The target is a DUF2155 domain-containing protein from Paracoccaceae, with this sequence: MRRHFAAILFFLIPAFSAAQQARENGAAELRWLDRTTGALQNIIVAQEAPVKQGPLEIHVHSCRSPLGEVSPDAFALVQITDWQRDETIFEGWMVASSPALNALEHPRYDVWVLRCKTL

The starting design is a 63-residue minibinder: QKSKLEEKQDEAYEGFLEKLEEEGIDVNKIPAFTLITFFILYAANPDISAKEAVEKYKEEASQ

The predicted pose of the binder on its target:
Amino acid sequence: MRRHFAAILFFLIPAFSAAQQARENGAAELRWLDRTTGALQNIIVAQEAPVKQGPLEIHVHSCRSPLGEVSPDAFALVQITDWQRDETIFEGWMVASSPALNALEHPRYDVWVLRCKTL
Amino acid sequence: QKSKLEEKQDEAYEGFLEKLEEEGIDVNKIPAFTLITFFILYAANPDISAKEAVEKYKEEASQ
């Protein structure tokens, strides 16, 4: 009988914020578009301080940015609720450099992250 | 500190990296923010494997 010496090194798998040299920021700057009217607005949503914009309530749980960049990318953990229906319609990470990667799917409104902000 | 959603996402990311290693992908040779981008696509597509998320990203990036 052979024993596999699984030196299962618990490899230090990099954590999203700790191993990747990312900064936790206190807010995200988002862009909001009403496709029906063409209205376009930039909104700043502080971490854990949801903001209502039209029928949407936008909750930023985290905004992380890579260190060492003049204009760093932004990774925002965003939850969007239709506040009149109390229905969450988006929950996930948005990426400023690739807004289509995980886009809000809504018939009227677009919301995407532009950058993280320090308050 | 972290919300419950943020903690859940961090744990899901760690699980994603473990699945890549299980499938023979050496995560230490991939830039960190590339791995995070793969994870975001993986998390947005609940019926695909970790390796399939990498392949789907490559397909979308080449359009």
């Amino acid at each position: 009988m052979r024993r596999h010496f699984a030196a299962i090194l618990f490899f230090l798998i990099p954590a999203f914020s700790a191993a990747q040299q990312a900064r936790e920021n206190g807010a995200a700057e988002l862009r909001w578009l009403d496709r029906t009217t063409g209205a376009l607005q930039n909104i700043i949503v502080a971490q854990e301080a949801p903001v209502k914009q039209g029928p949407l309530e936008i909750h930023v749980h985290s905004c992380r940015s890579p260190l060492g960049e003049v204009s760093p990318d932004a990774f925002a953990l965003v939850q969007i609720t239709d506040w009149q229906r109390d229905e969450t319609i988006f929950e996930g990470w948005m990426v400023a450099s690739s807004p289509a990667l995980n886009a809000l799917e809504h018939p009227r409104y677009d919301v995407w992250v532009l950058r993280c902000k320090t308050l | 500190q972290k919300s419950k959603l943020e903690e859940k996402q961090d744990e899901a990311y760690e699980g994603f990296l473990e699945k890549l290693e299980e499938e023979g992908i050496d995560v230490n040779k991939i830039p960190a923010f590339t791995l995070i981008t793969f994870f975001i696509l993986y998390a947005a597509n609940p019926d695909i494997s970790a390796k399939e998320a990498v392949e789907k990203y490559k397909e979308e990036a080449s359009q």

The site lies mainly on the target's strands, where Phe75, Leu77 and Trp93 offer a hydrophobic surface that extends to Leu101 in a loop. The target's His61, Arg64 and Glu91 add polar and charged groups. The binder's first helix meets these with Leu5, Glu6 and Asp10, while its second helix supplies the nonpolar Phe33, Ile36, Ile40 and Leu41.

All structures and binding changes here come from computation, not measurement. Each step makes substitutions in the binder and is compared with the baseline, the best design so far.

Step 1 changes isoleucine 36 to phenylalanine and isoleucine 40 to valine, which is expected to help greatly. Phe36 keeps the target's Phe75 and trades Phe16 and Gln20 for Trp93. One turn along the second helix, Val40 keeps the target's Trp93 and Leu101, leaves Phe75 and Asn102, and gains Val95. The binder also shifts on the site. A larger ring beside a smaller neighbour plausibly fits this aromatic surface better, though neither substitution can take the credit alone. Both enter the baseline.

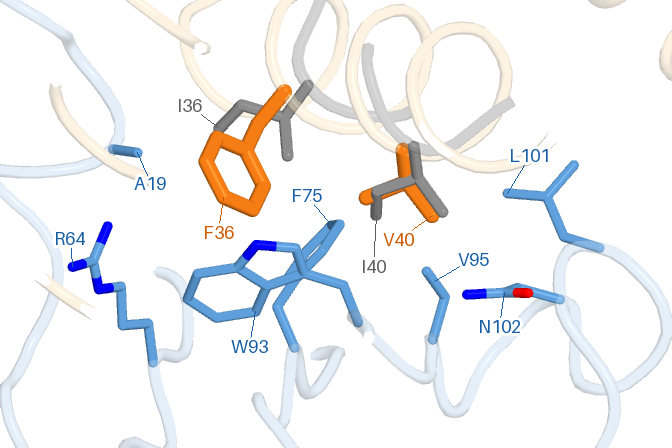
Isoleucine 36 to phenylalanine and isoleucine 40 to valine, with old side chains gray, new ones orange, and target residues including Phe75, Trp93 and Val95 blue. Here and below, any dashes link polar atoms that lie close in one sampled model; only those that persist from model to model count as bonds in the text.

Step 2, phenylalanine 33 to isoleucine with alanine 44 to lysine, is expected to hurt. Ile33 holds the target's Pro66 and Phe75 but loses Ala22 and Ser65. Lys44, further along the second helix, still touches the target's Asn102 and adds a hydrogen bond to the Leu101 backbone. That bond may not repay the cost of confining a long, charged side chain.

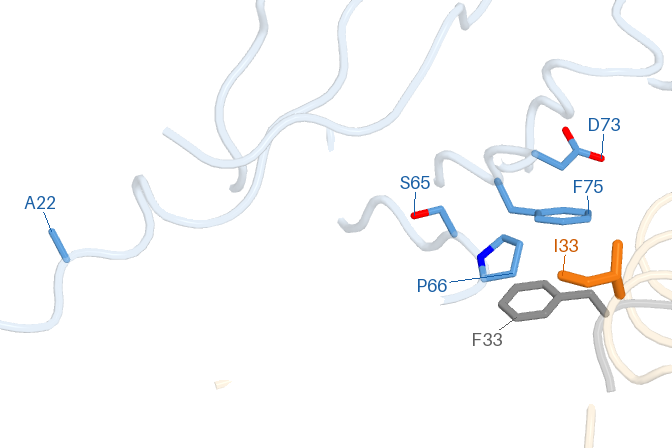
Phenylalanine 33 to isoleucine, beside the target's Ala22, Ser65, Pro66 and Phe75.

Step 3 pairs phenylalanine 33 to isoleucine with serine 62 to alanine, and is expected to make little difference. Ile33 gives up the same contacts as before, and the binder's position 62, in the third helix, has no lasting contact with either side chain. Isoleucine thus seems tolerable at 33, which points to Lys44 as the likelier problem in step 2. The baseline stands.

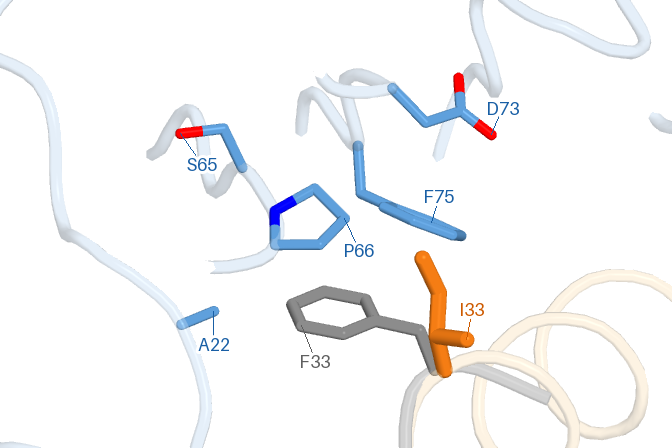
Phenylalanine 33 to isoleucine, with the target's Pro66, Asp73 and Phe75.

In step 4, changing leucine 5 to tyrosine, alanine 44 to threonine and glutamate 60 to arginine is expected to hurt. Leu5 rests against the target's His61, Leu77 and Glu91; tyrosine exchanges Glu91 for Gln79 and hydrogen-bonds to the Gly92 backbone. The binder's Ser3 stops packing against His61 and bonds to the target's Glu48. Contacts at 44 and 60 are unchanged, so the bulky ring may be unsettling the start of the first helix.

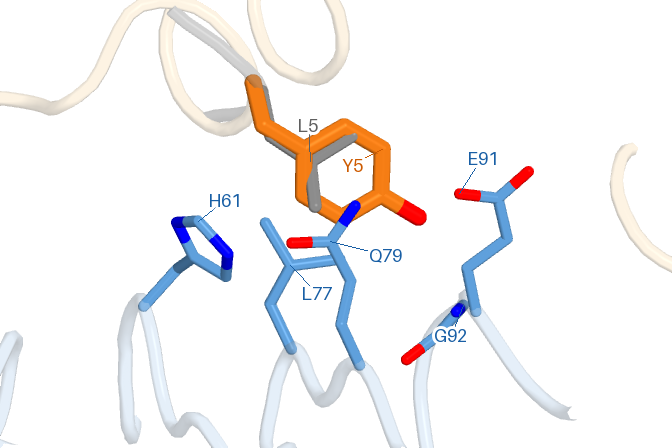
Leucine 5 to tyrosine, among the target's His61, Leu77, Gln79, Glu91 and Gly92.

Glutamate 18 to alanine joins phenylalanine 33 to isoleucine in step 5, with essentially no change expected. Position 18, in the first helix, does not engage the target. Although the binder shifts, Ile33 again retains the target's Pro66 and Phe75, suggesting that these are the contacts that matter there. Neither substitution is kept.

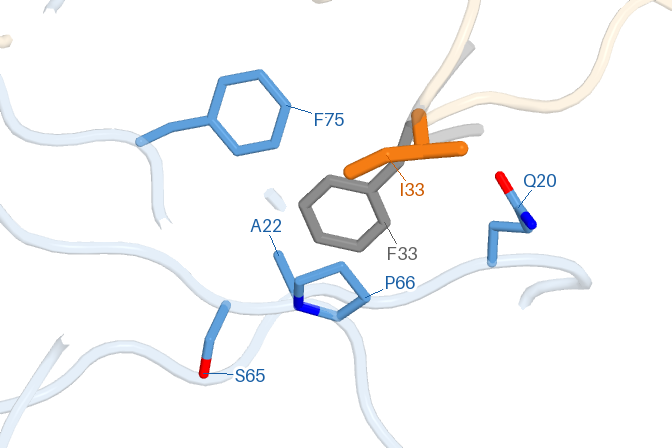
Phenylalanine 33 to isoleucine, near the target's Gln20, Ala22, Pro66 and Phe75.

Step 6 combines glutamine 9 to glutamate, asparagine 28 to arginine and phenylalanine 36 to leucine. The set is expected to hurt. Glu9 preserves glutamine's packing against the target's Leu77 and Trp93 and its hydrogen bond to Trp93, while loop position 28 stays out of the interface. Leu36 reaches the target's Phe75 but no longer Trp93. Either that lost aromatic contact or the new charge at 9, beside hydrophobic residues, could be responsible.

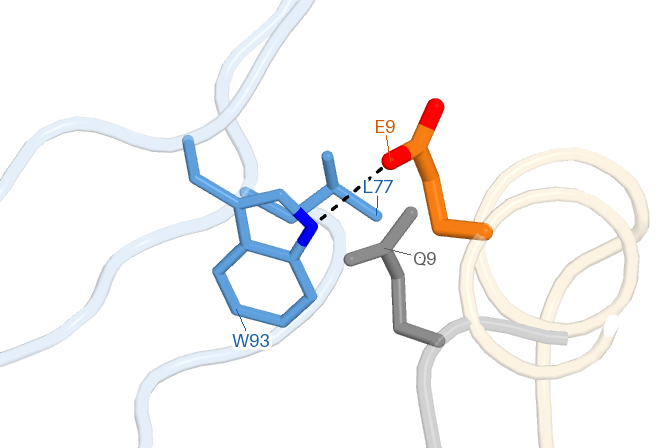
Glutamine 9 to glutamate, next to the target's Leu77 and Trp93.

Step 7 combines glutamine 1 to proline, glutamine 9 to phenylalanine and phenylalanine 38 to methionine, and is expected to help. Of these positions, only 9 contacts the target consistently. Phe9 gives up the hydrogen bond to the target's Trp93 but lies against Leu77, Trp93 and now Gly92, and the binder's Lys8 gains a salt bridge to the target's Glu91. A ring probably suits this nonpolar patch better than an amide does, although the other substitutions may contribute indirectly. All three enter the baseline.

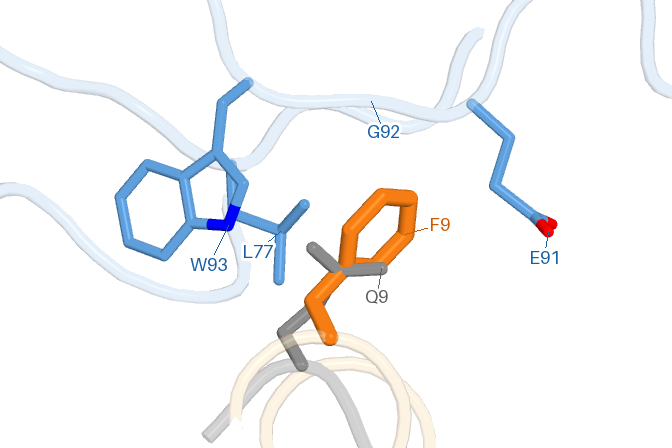
Glutamine 9 to phenylalanine, with the target's Leu77, Glu91, Gly92 and Trp93.

Leucine 5 to alanine and glutamate 7 to lysine, in step 8, are expected to hurt. Ala5 still meets the target's His61 but falls short of Leu77 and Glu91. Position 7 has no regular partner before or after, so the lost packing at 5 is the simplest explanation.

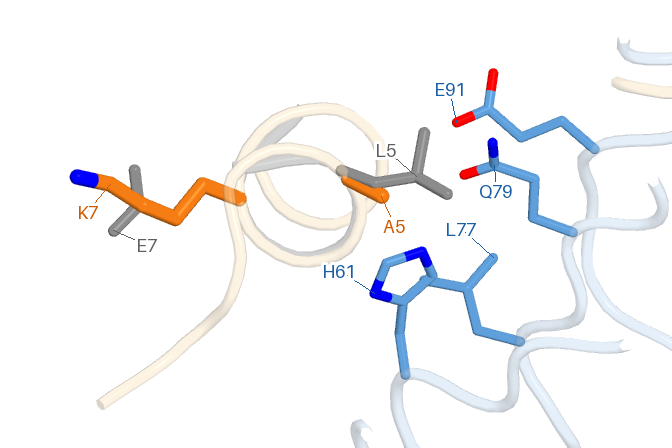
Leucine 5 to alanine and glutamate 7 to lysine, with the target's His61, Leu77 and Glu91.

Step 9 changes leucine 5 to phenylalanine, tyrosine 13 to serine and alanine 32 to phenylalanine, which is expected to hurt badly. The variant cannot be placed reliably on the target, so its contacts are unknown. Of the replaced residues, only Leu5 is in the baseline's interface. A rigid ring may fit poorly between the target's His61 and Leu77, or the other changes may disturb the binder's fold.

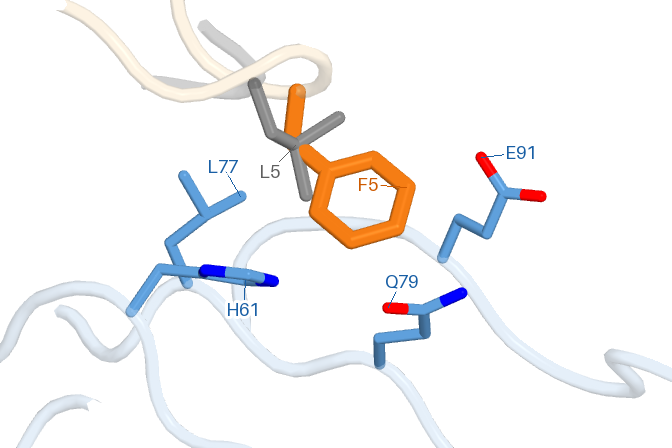
Leucine 5 to phenylalanine, with the target's His61, Leu77, Gln79 and Glu91.

In step 10, leucine 17 to alanine with valine 40 to lysine is expected to hurt severely. No dependable bound arrangement emerges. Val40 sits against the target's Trp93, Val95 and Leu101, where a lysine would probably have to shed water with no opposite charge to compensate. Leu17 lacks a stable target contact, but shortening it could loosen the binder's own packing.

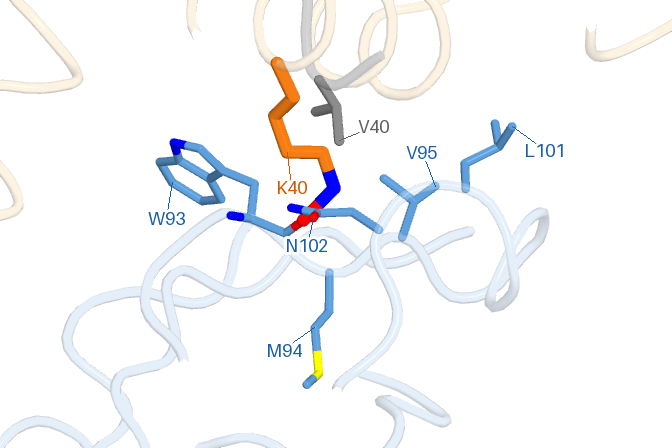
Valine 40 to lysine, with the target's Trp93, Val95 and Leu101.

Step 11 makes three substitutions in the second helix: phenylalanine 33 to tyrosine, phenylalanine 36 to methionine and valine 40 to isoleucine. Together they are expected to hurt. Tyr33 loses the target's Ala22, Met36 keeps Phe75 and Trp93, and Ile40 adds Phe75 and Asn102 to valine's partners. The contacts alone do not explain the outcome; perhaps a flat ring beside a small valine matches the surface more closely.

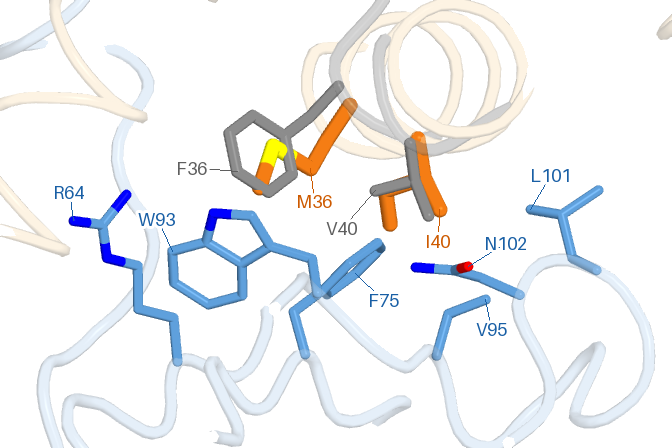
Valine 40 to isoleucine and phenylalanine 36 to methionine, with the target's Phe75, Trp93, Val95 and Leu101.

Aspartate 10 to proline, alanine 32 to isoleucine and valine 40 to isoleucine make up step 12, which is expected to hurt greatly. The binder's placement becomes uncertain. Proline cannot form Asp10's salt bridge to the target's Arg64 and, lacking a backbone amide hydrogen, tends to break helices. That makes it the leading suspect, though it is not tested alone.

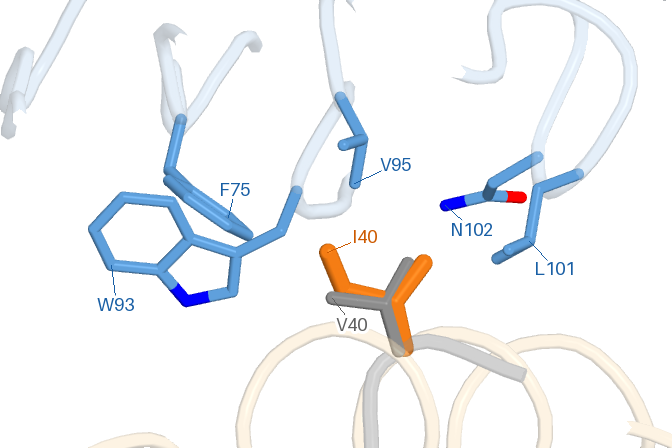
Valine 40 to isoleucine, with the variant overlaid on the baseline's pose beside the target's Phe75, Trp93, Val95 and Leu101.

Step 13 alters the first helix with leucine 5 to tyrosine, glutamate 6 to isoleucine and glutamate 14 to isoleucine. This is expected to hurt badly, and it yields no trustworthy complex. In the baseline, Glu14 is outside the interface, but Glu6 hydrogen-bonds to the target's Ser62 and forms a salt bridge with Arg64. Isoleucine can do neither, which may compound a poor fit at position 5.

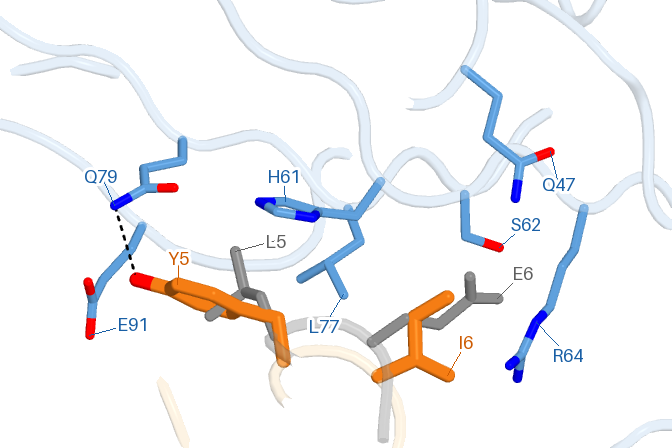
Leucine 5 to tyrosine and glutamate 6 to isoleucine, with the target's His61, Ser62, Arg64 and Leu77.

For step 14, glutamate 18 to lysine, alanine 32 to glycine and valine 40 to lysine are expected to hurt severely. Again the binder's position is unresolved. Lys40 is shared with step 10, strengthening the inference that the target's Trp93, Val95 and Leu101 disfavor a charge. Glycine may also weaken the second helix.

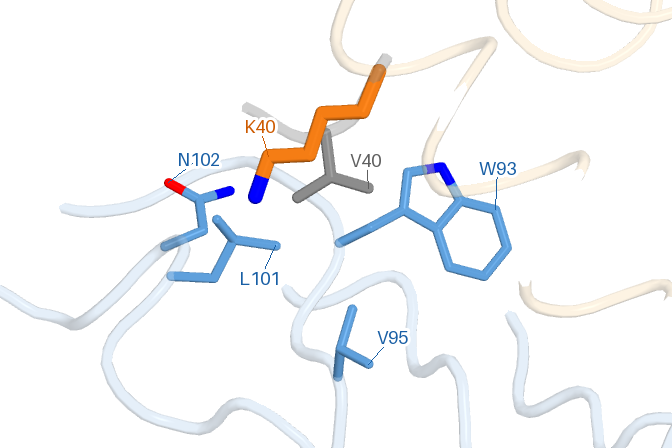
Valine 40 to lysine, shown with the target's Trp93, Val95, Leu101 and Asn102.

Step 15 changes leucine 5 to isoleucine, phenylalanine 36 to lysine and leucine 41 to valine, and is expected to hurt a great deal. Ile5 and Val41 keep their predecessors' partners. Lys36 still touches the target's Phe75, but loses Trp93 and brings a positive charge near Arg64. Elsewhere, the binder's Glu6 and Val40 stop packing against the target's Ser62 and Leu101, respectively. Repulsion and lost aromatic packing at 36 are the likeliest causes.

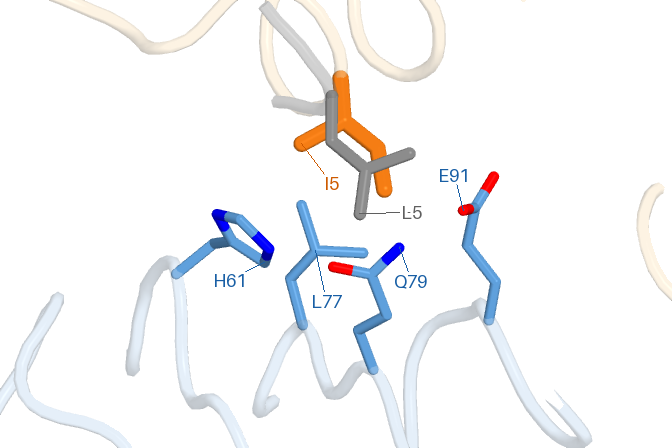
Leucine 5 to isoleucine, among the target's His61, Leu77, Gln79 and Glu91.

Lysine 2 to glutamate, leucine 5 to tyrosine and alanine 32 to methionine, in step 16, are expected to hurt greatly. Glu2, in the opening loop, removes a like charge near the target's Arg64 but only grazes it, and Met32 finds no partner. Tyr5 hydrogen-bonds to the target's Gln79 and Glu91 while leaving Leu77, and the binder's Ser3 loses its hold on His61. As in step 4, tyrosine's new hydrogen bonds seem not to make up for what it displaces.

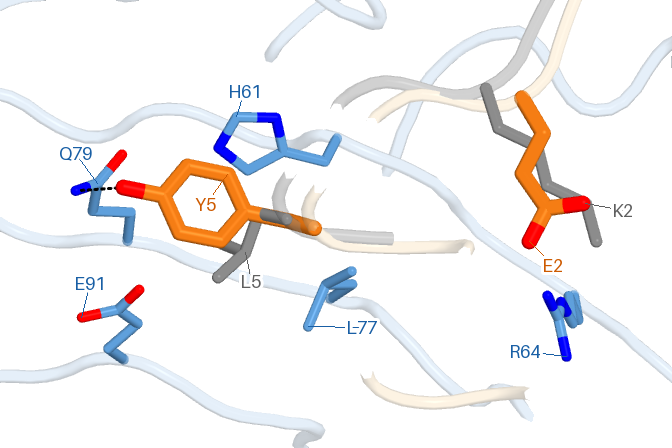
Leucine 5 to tyrosine and lysine 2 to glutamate, with the target's His61, Arg64, Gln79 and Glu91.

Step 17 brings glutamate 18 to phenylalanine, phenylalanine 33 to valine and phenylalanine 36 to leucine. The combination is expected to hurt badly. Phe18 stays off the target, Val33 loses the target's Ala22, and Leu36 again loses Trp93. Shrinking both rings at once probably leaves the surface around the target's Phe75 poorly covered.

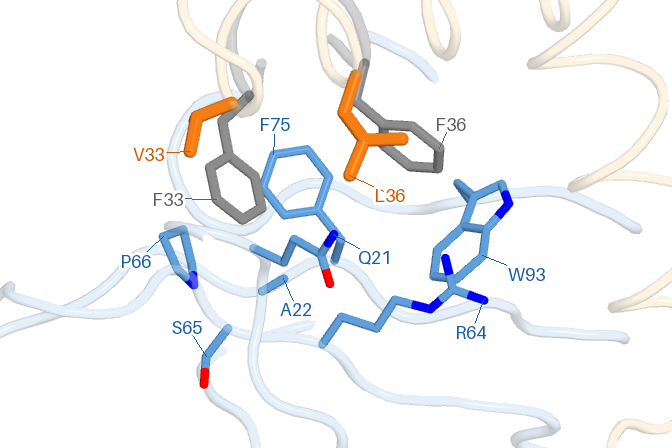
Phenylalanine 33 to valine and phenylalanine 36 to leucine, with the target's Ala22, Pro66, Phe75 and Trp93.

In step 18, glutamate 6 to lysine, aspartate 10 to lysine and phenylalanine 36 to tyrosine are expected to hurt severely. No reliable placement is found. Both acids that paired with the target's Arg64 are now positive, presumably turning attraction into repulsion. The effect of tyrosine's hydroxyl at 36 cannot be separated from these reversals.

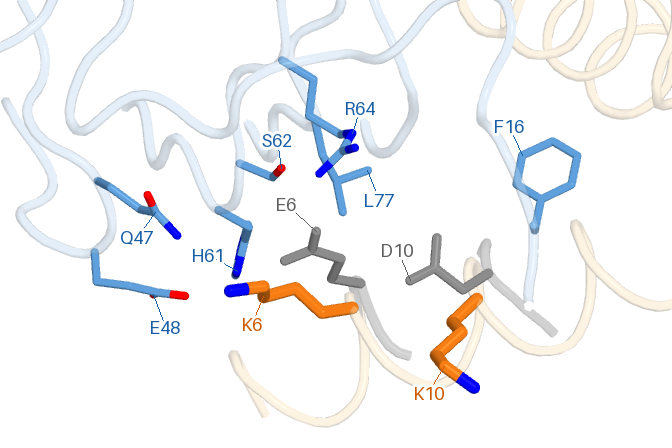
Glutamate 6 to lysine and aspartate 10 to lysine, with the target's Ser62, Arg64 and Leu77.

The best design overall is the baseline from step 7, predicted to bind far better than the start. It carries Phe36 and Val40 from step 1, and Pro1, Phe9 and Met38 from step 7: PKSKLEEKFDEAYEGFLEKLEEEGIDVNKIPAFTLFTMFVLYAANPDISAKEAVEKYKEEASQ

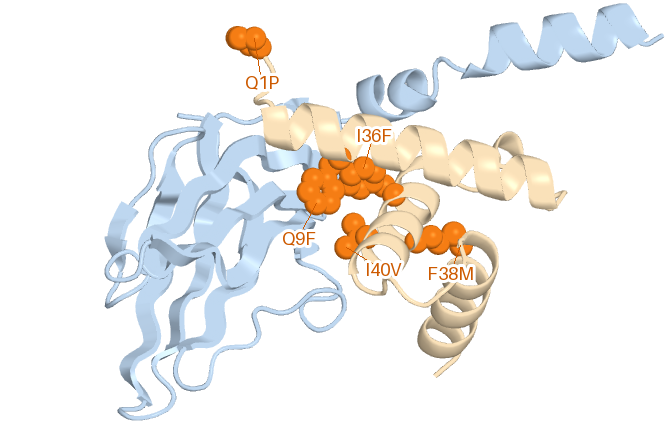
The whole final complex, with the target pale blue, the binder pale orange, and side chains that differ from the start as orange spheres.

The predictions favor a binder that covers the target's Phe75, Leu77 and Trp93 with well-fitted nonpolar side chains. Phenylalanines at binder positions 9 and 36 both meet Trp93, while a compact Val40 and Leu41 continue the packing toward the target's Leu101. Position 33 calls for a hydrophobic residue against the target's Pro66 and Phe75, with isoleucine doing about as well as phenylalanine. At the polar edge, the predictions favor leucine at 5, acids at 6 and 10 facing the target's Arg64, Lys8 facing its Glu91, and Ser3 against its His61. Alanine remains the preferred residue at 44.

They disfavor lysine at 36 or 40, leucine at 36, positive charges facing Arg64, proline within the first helix, and either alanine or an aromatic ring at 5. Because the substitutions come in groups, each of these preferences is an inference, but together they suggest that extra hydrogen bonds are a poor trade for close hydrophobic fit on this target.